The target is a CGGC domain-containing protein from Desulfatibacillum, possibly a single domain of it: MEKIGIIRCEKNETTCPLVGCIKPIAGKAQAYKDYEDPQLMGVFTCRCPGDNVVELAGIMKKKGIEFIHFPTCLFSTKTEDGWASEPGGFCGKLPELMKAVHEATGLPVVAGTGHLPKGHIVEVVK

The starting design is a 90-residue minibinder: GDDDDDDLYQVFFFVYNPKGKVLMAFSFRASKDDVKESARERLQNFAKNSKDDDDMREALSEIADGATITVEVFDSDGDIVATYEFDLSS

Computed backbone of the complex, before any changes:
Amino acid sequence: MEKIGIIRCEKNETTCPLVGCIKPIAGKAQAYKDYEDPQLMGVFTCRCPGDNVVELAGIMKKKGIEFIHFPTCLFSTKTEDGWASEPGGFCGKLPELMKAVHEATGLPVVAGTGHLPKGHIVEVVK
Amino acid sequence: GDDDDDDLYQVFFFVYNPKGKVLMAFSFRASKDDVKESARERLQNFAKNSKDDDDMREALSEIADGATITVEVFDSDGDIVATYEFDLSS
């Protein structure tokens, strides 16, 4: 059983309750396809530009979270043709945040949740 | 460093359908006294602001007959200091 946490961005926290990020967990789809039995253990909000992200990662580790995901919308955007990696998402610091979280916890950090762009290869920092 | 004077805590919410399936999750800084009302208001706003989202419409249909909300309240050290459970249709 994989214990999963999500660090979402404050920029859409009042408009998005992460339905698209959560729905594929039960189906072992999208960024979760290689897990045996993924369980969502927590969701926390990064406050831009991300000064709190290491503290959040520490909380997640204390909860027993084993894999930390950042939502797809941080690096992709919804278009008329579906989700696309061009011109990117609404987080310009995602690689830095992922590295900081991994260095602080030793945990694998995954770029993606649901709605992955077609053909997208999920990036993992481990 | 971390002071008990803070009126706001990091609060985490899971929303479950009647079968126990988690459909939504969100977190906010909130006072302990406002947790239930804040959860109701935020769900109403999500529903209002996301009517054209197919995933959101499906999730709302799964909780139309009721939802359970669980809440965890964290202090500044990351420890859980309170938990709550309540139903939206009750």
């Amino acid at each position: 059983m994989e214990k999963i946490g999500i660090i979402r961005c404050e920029k859409n926290e009042t408009t998005c309750p992460l339905v698209g990020c959560i729905k594929p967990i039960a189906g072992k789809a999208q960024a979760y396809k290689d897990y045996e039995d993924p369980q969502l253990m927590g969701v926390f909000t990064c406050r831009c530009p991300g000064d709190n992200v290491v503290e959040l990662a520490g909380i997640m580790k204390k909860k027993g979270i084993e894999f930390i995901h950042f939502p797809t919308c941080l690096f992709s955007t919804k278009t008329e043709d579906g989700w696309a990696s061009e011109p990117g998402g609404f987080c310009g610091k995602l690689p830095e945040l992922m590295k900081a979280v991994h260095e602080a916890t030793g945990l694998p950090v995954v770029a993606g949740t649901g709605h992955l762009p077609k053909g997208h290869i999920v990036e993992v920092v481990k | 460093g971390d002071d008990d004077d803070d009126d706001l805590y990091q609060v985490f919410f899971f929303v479950y359908n009647p079968k126990g399936k988690v459909l939504m999750a969100f977190s906010f800084r909130a006072s302990k006294d406002d947790v239930k009302e804040s959860a109701r208001e935020r769900l109403q706003n999500f529903a209002k602001n996301s009517k054209d989202d197919d995933d959101m419409r499906e999730a709302l249909s799964e909780i139309a007959d009721g939802a359970t909300i669980t809440v965890e309240v964290f202090d500044s050290d990351g420890d859980i200091v309170a938990t709550y459970e309540f139903d939206l249709s009750s």

The site on the target comprises a largely hydrophobic stretch from Leu40 to Thr45, a loop around Pro17, and helices bearing Val19, Lys23, Ile59 and Lys63. All structures and binding effects here are computed, and none is measured. Substitutions are made in the incumbent, the best design so far, and residues are the binder's unless assigned to the target.

Problem: What do the strand substitutions Phe14Tyr and Glu72His do?

Solution: They are predicted to be deleterious. Phe14 lies against target Leu40 and Met41, and Glu72 pairs with target Lys63. The candidate cannot be placed reliably, perhaps because it brings a hydroxyl to a greasy patch and gives up a salt bridge.

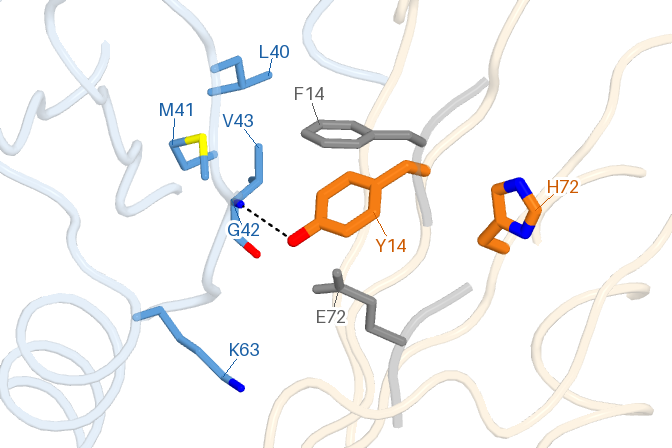
Phe14Tyr and Glu72His (old side chains gray, new orange) appear with target Leu40, Met41 and Lys63 (blue). Throughout, dashed lines are the polar contacts of just the one model drawn; the description keeps to bonds found in a majority of the models.

Problem: How do Gln10Val, Phe12Tyr and Ala59Tyr fare?

Solution: The prediction is strongly deleterious, with no dependable binding geometry. Gln10 normally meets target Phe44, Phe12 target Gly42 and Val43, and Ala59 target Val19. Either tyrosine might crowd its neighbours.

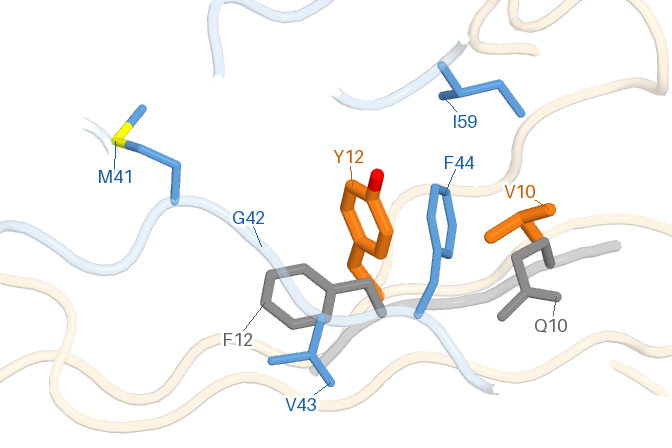
Phe12Tyr and Gln10Val are shown with target Gly42, Val43 and Phe44.

Problem: What about Leu23Trp, Met56Phe and Gly78Leu?

Solution: These are predicted to be strongly deleterious. Met56 rests on target Pro17, while Leu23 and Gly78 only graze the target's helices. All three grow, suggesting crowding, but the modelled complex is too uncertain to tell.

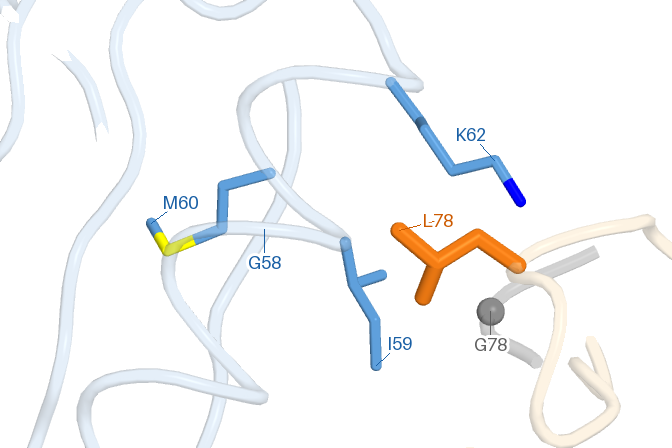
Gly78Leu, overlaid on the earlier pose, appears with target Ile59 and Lys62.

Problem: What follows from Gln10Glu in the first strand and Ser50His in the first helix?

Solution: The pair is predicted to be strongly beneficial and becomes the incumbent. Glu10 keeps the contact with target Phe44 and reaches target Leu56 and Ile59. Phe14 gains target Gly42 and Val43, and Val22 gains target Ile22. This broader packing plausibly outweighs losing Ser50's hydrogen bond to the backbone of target Thr15, though neither substitution can be credited alone.

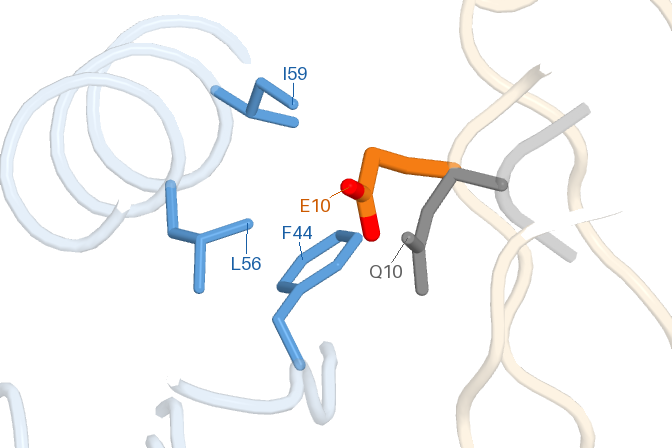
Gln10Glu is shown with target Phe44, Leu56 and Ile59.

Problem: How does this incumbent respond to Phe28Asn, Phe46Leu and Glu72Leu?

Solution: A strongly deleterious effect is predicted, and placement becomes unreliable. Leucine cannot replace Glu72's salt bridge to target Lys63, and shrinking Phe46 may alter packing against target Pro17. Phe28 has little target contact to lose.

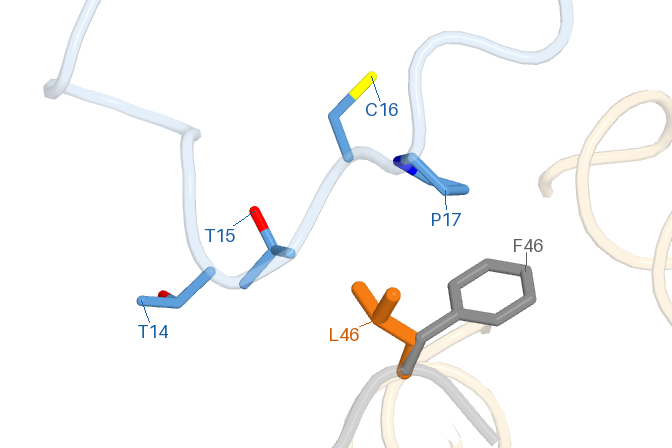
Phe46Leu, overlaid on the earlier pose, appears with target Thr14 through Pro17.

Problem: What do Arg42Leu and Phe74His bring?

Solution: They are predicted to be strongly deleterious. Position 42 trades a salt bridge with target Glu13 for packing on target Thr14. In the third strand, Phe74 covers target Phe44, Ile59 and Lys63, whereas the more polar histidine holds no lasting contact. Glu10's packing also disappears, suggesting that positions 10 and 74 work together.

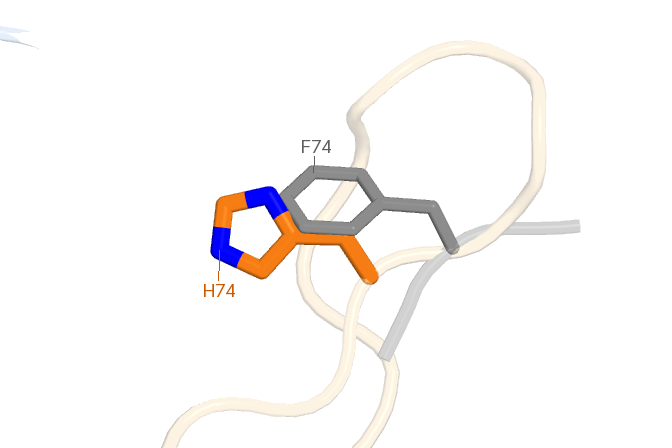
Phe74His is shown with the old binder overlaid on the new pose.

Problem: What happens with Met24Val, Ala25Val and Phe46Pro?

Solution: The computed effect is strongly deleterious, leaving no trustworthy pose. All three original residues meet target Pro17, Ala25 through a backbone hydrogen bond. A branched side chain could obstruct that close approach, and proline could distort the first helix.

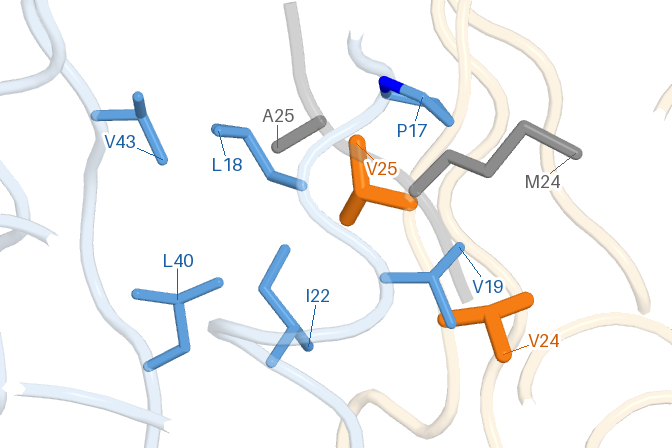
Ala25Val and Met24Val appear with target Pro17 and Val43.

Problem: And with Phe46Val, Asp54Pro and Ser76Lys?

Solution: This candidate is predicted to be beneficial, and all three carry forward. Val46 still touches target Pro17, now joined by His50, while Phe26 reaches target Cys16. The smaller side chain may let its neighbours approach. Pro54 and Lys76 make no persistent contact, but could contribute indirectly.

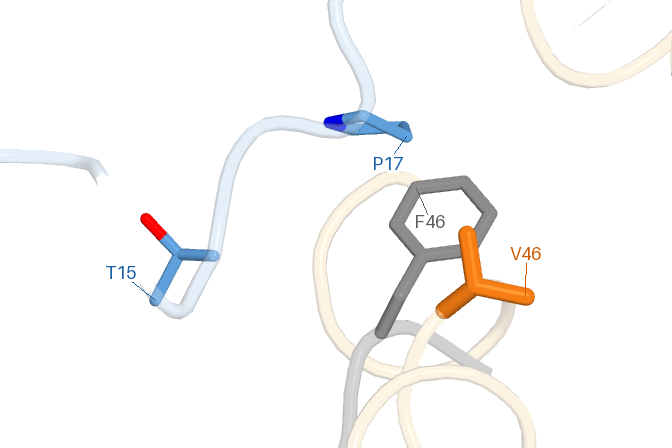
Phe46Val is shown with target Thr15 and Pro17.

Problem: Where do Val22Tyr, Met56Ile and Gly78Phe lead?

Solution: They are predicted to be strongly deleterious. Tyr22 adds target Leu40, Ile56 keeps its predecessor's partners, and Phe78 spreads along the target helix from Asn52 to Ile59. However, Glu10, Phe12 and Phe26 lose target Leu56, Val43 and Cys16, respectively. Bulk at the rim may unseat the centre.

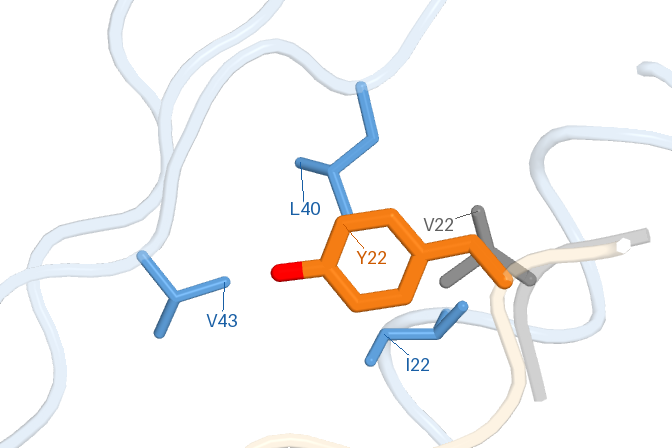
Val22Tyr appears with target Ile22, Leu40 and Val43.

Problem: What is the effect of Phe12Arg, Ala25Asp and Asp75Glu?

Solution: It is predicted to be strongly deleterious, and no convincing complex emerges. Phe12 and Ala25 both cover target Val43, where burying charges is probably costly. Asp75 only brushes target Ile59.

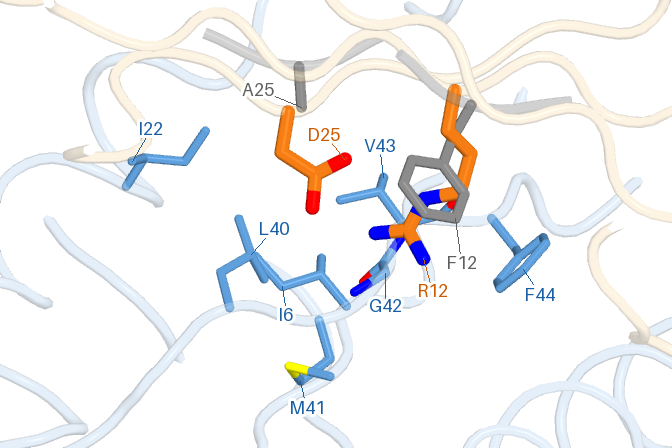
Phe12Arg and Ala25Asp, overlaid on the earlier pose, appear with target Leu40 through Phe44.

Problem: How do Ala25Gln and Ser27Asp, both in the second strand, perform?

Solution: The prediction is strongly deleterious, with the geometry unresolved. Ala25 hydrogen-bonds to target Pro17 and Ser27 to target Thr45, and both sit against target Val43. This snug stretch seems to favor small, uncharged side chains.

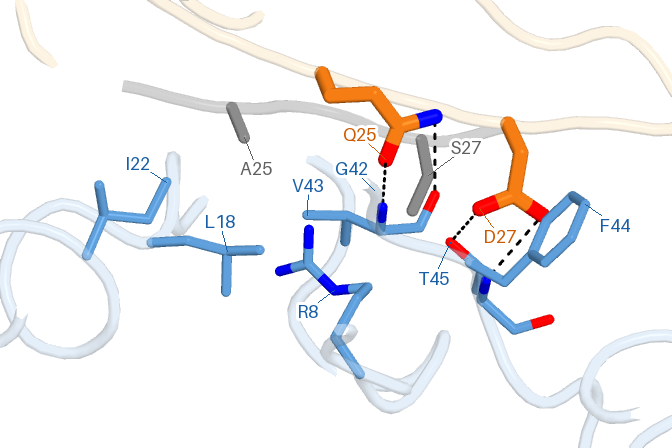
Ser27Asp and Ala25Gln are shown with target Val43, Phe44 and Thr45.

Problem: What comes of Asn49Leu, Asp52Lys, Ala59Val and Asp75Arg?

Solution: The set is predicted to be beneficial, giving a new incumbent. Leu49 and Val59 keep their partners, target Thr15 and Val19, while offering more nonpolar surface, which may help. Arg42 gains a hydrogen bond to the backbone of target Glu13, though Phe26 and His50 lose some packing. Lys52 and Arg75 scarcely engage the target, so contacts leave their role unexplained.

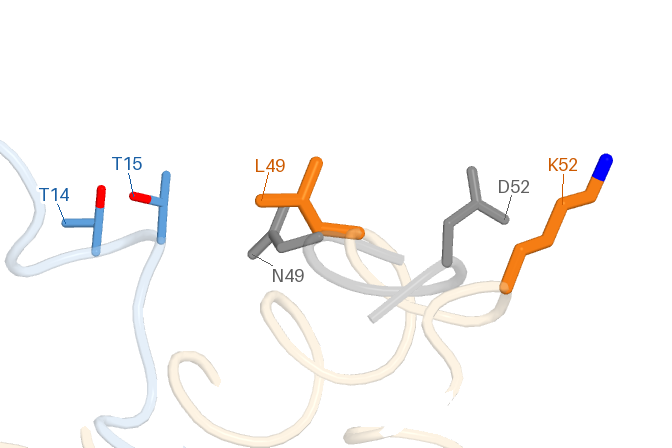
Asn49Leu and Asp52Lys appear with target Thr14 and Thr15.

Problem: What do the loop substitutions Lys21Gln and Ser89Asn do?

Solution: They are predicted to be neutral, so the incumbent stays. Only Lys21's glancing contact with target Ala26 is lost, and position 89 has no stable partner either way.

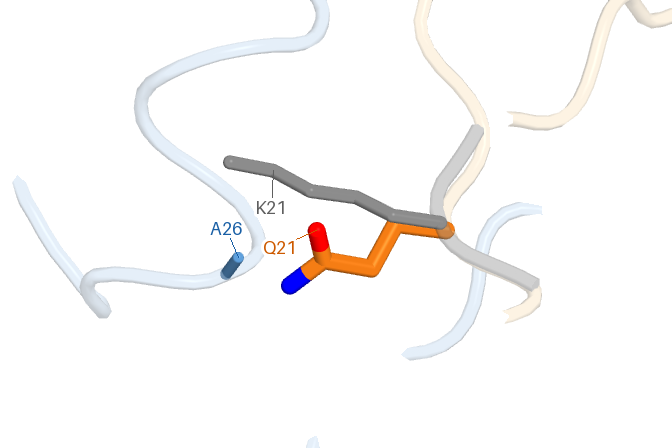
Lys21Gln is shown with target Ala26.

Problem: How about Phe12Val, Lys32Leu and Asp65Arg?

Solution: A deleterious effect is predicted. Phe12 spans target Gly42, Val43, Phe44 and Lys63, of which valine retains only Phe44, and Glu10 loses target Ile59. The missing ring is a likely cause, although the other substitutions, outside the interface, may matter too.

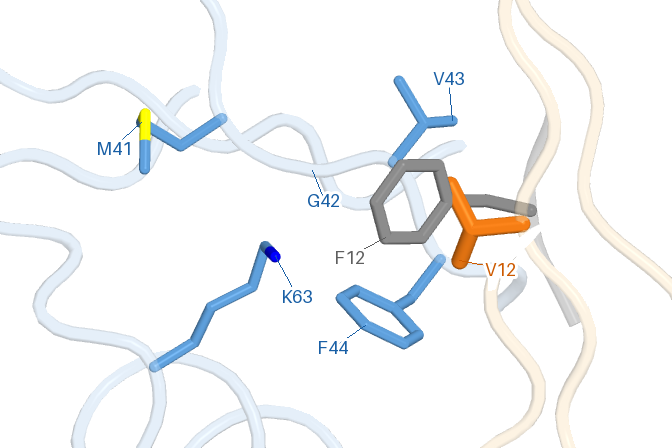
Phe12Val appears with target Gly42, Val43, Phe44 and Lys63.

Problem: What results from Glu10Asp, Phe14Leu and Phe26Tyr?

Solution: Together they are predicted to be strongly deleterious. The shorter Asp10 merely skims target Leu56, and Leu14 gives up nearly all of the ring's coverage of target Leu40 through Val43. Tyr26 adds target Cys16, apparently too little compensation. Similar chemistry may not make up for lost reach.

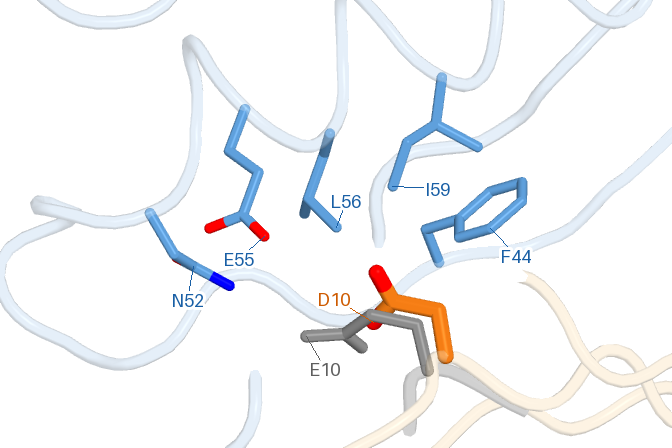
Glu10Asp is shown with target Phe44, Leu56 and Ile59.

Problem: How do Glu10Val, Arg29Gln, Val46Glu and Phe74Met fare?

Solution: The modelled effect is strongly deleterious. Like-charge pairings of Glu10 with target Glu55 and Arg29 with target Arg47 disappear, but so does much packing. Glu46 lets go of target Thr15 and Pro17, Met74 of target Phe44 and Ile59, and Val10 of target Leu56. The binder shifts, and these losses seem to outweigh any electrostatic relief.

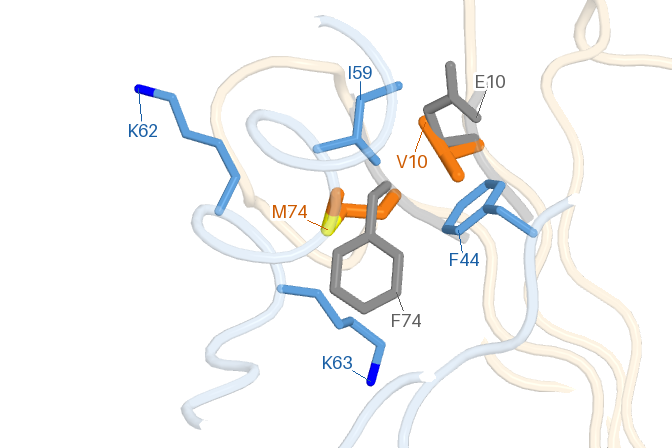
Glu10Val and Phe74Met appear with target Phe44, Ile59 and Lys63, the old binder overlaid on the new pose.

Problem: What happens with Asp33Lys, Val46Met and Lys76Ser?

Solution: They are predicted to be strongly deleterious. Met46 covers target Thr14 through Pro17, more than valine does, but Arg42 loses its hydrogen bond to target Glu13's backbone and its packing on target Thr14. Ser76 still meets target Glu55, and Lys33 has no lasting target partner. These contacts do not fully explain so large a setback.

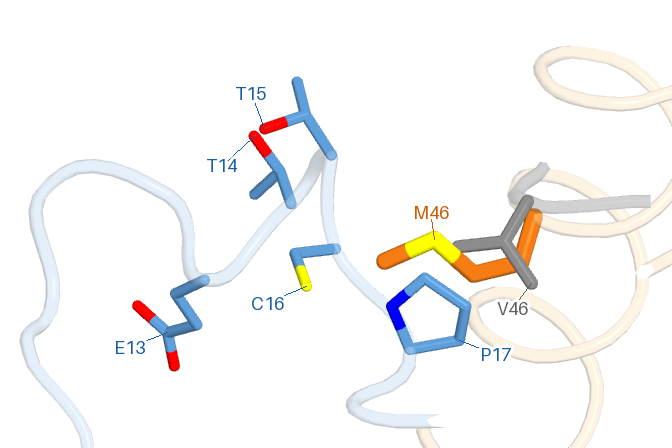
Val46Met is shown with target Glu13 through Pro17.

The best design overall, predicted to be far better than the start, carries Gln10Glu, Phe46Val, Asn49Leu, Ser50His, Asp52Lys, Asp54Pro, Ala59Val, Asp75Arg and Ser76Lys: GDDDDDDLYEVFFFVYNPKGKVLMAFSFRASKDDVKESARERLQNVAKLHKKDPDMREVLSEIADGATITVEVFRKDGDIVATYEFDLSS

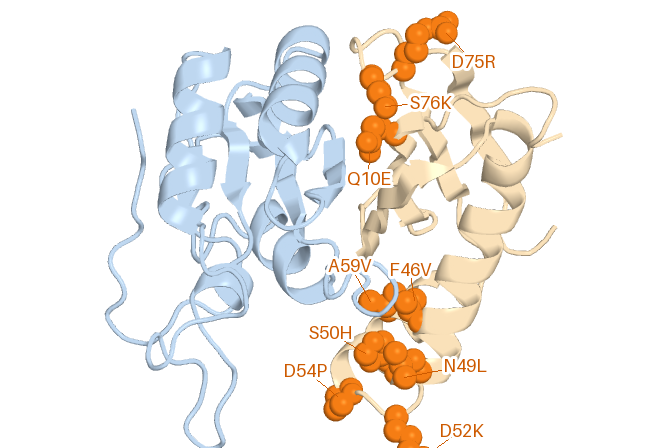
The final complex shows the target in pale blue and the binder in pale orange, with substituted side chains as orange spheres.

What does this target want? Because substitutions come in groups, preferences at single positions are inferences. The predictions favor phenylalanines at binder positions 12, 14 and 74, covering target Leu40 through Phe44 and Ile59, and a side chain with glutamate's reach at 10. They favor small, uncharged Ala25 and Ser27, which hydrogen-bond at close range, and nonpolar Val46, Leu49 and Val59 against target Thr15, Pro17 and Val19. Around the rim, the favored design keeps salt bridges from Arg42, Glu58, Glu72 and Asp79 to target Glu13, Lys23, Lys63 and Lys62, respectively. The predictions disfavor shrinking the central rings, placing charges against target Val43, and adding peripheral bulk at the expense of central packing.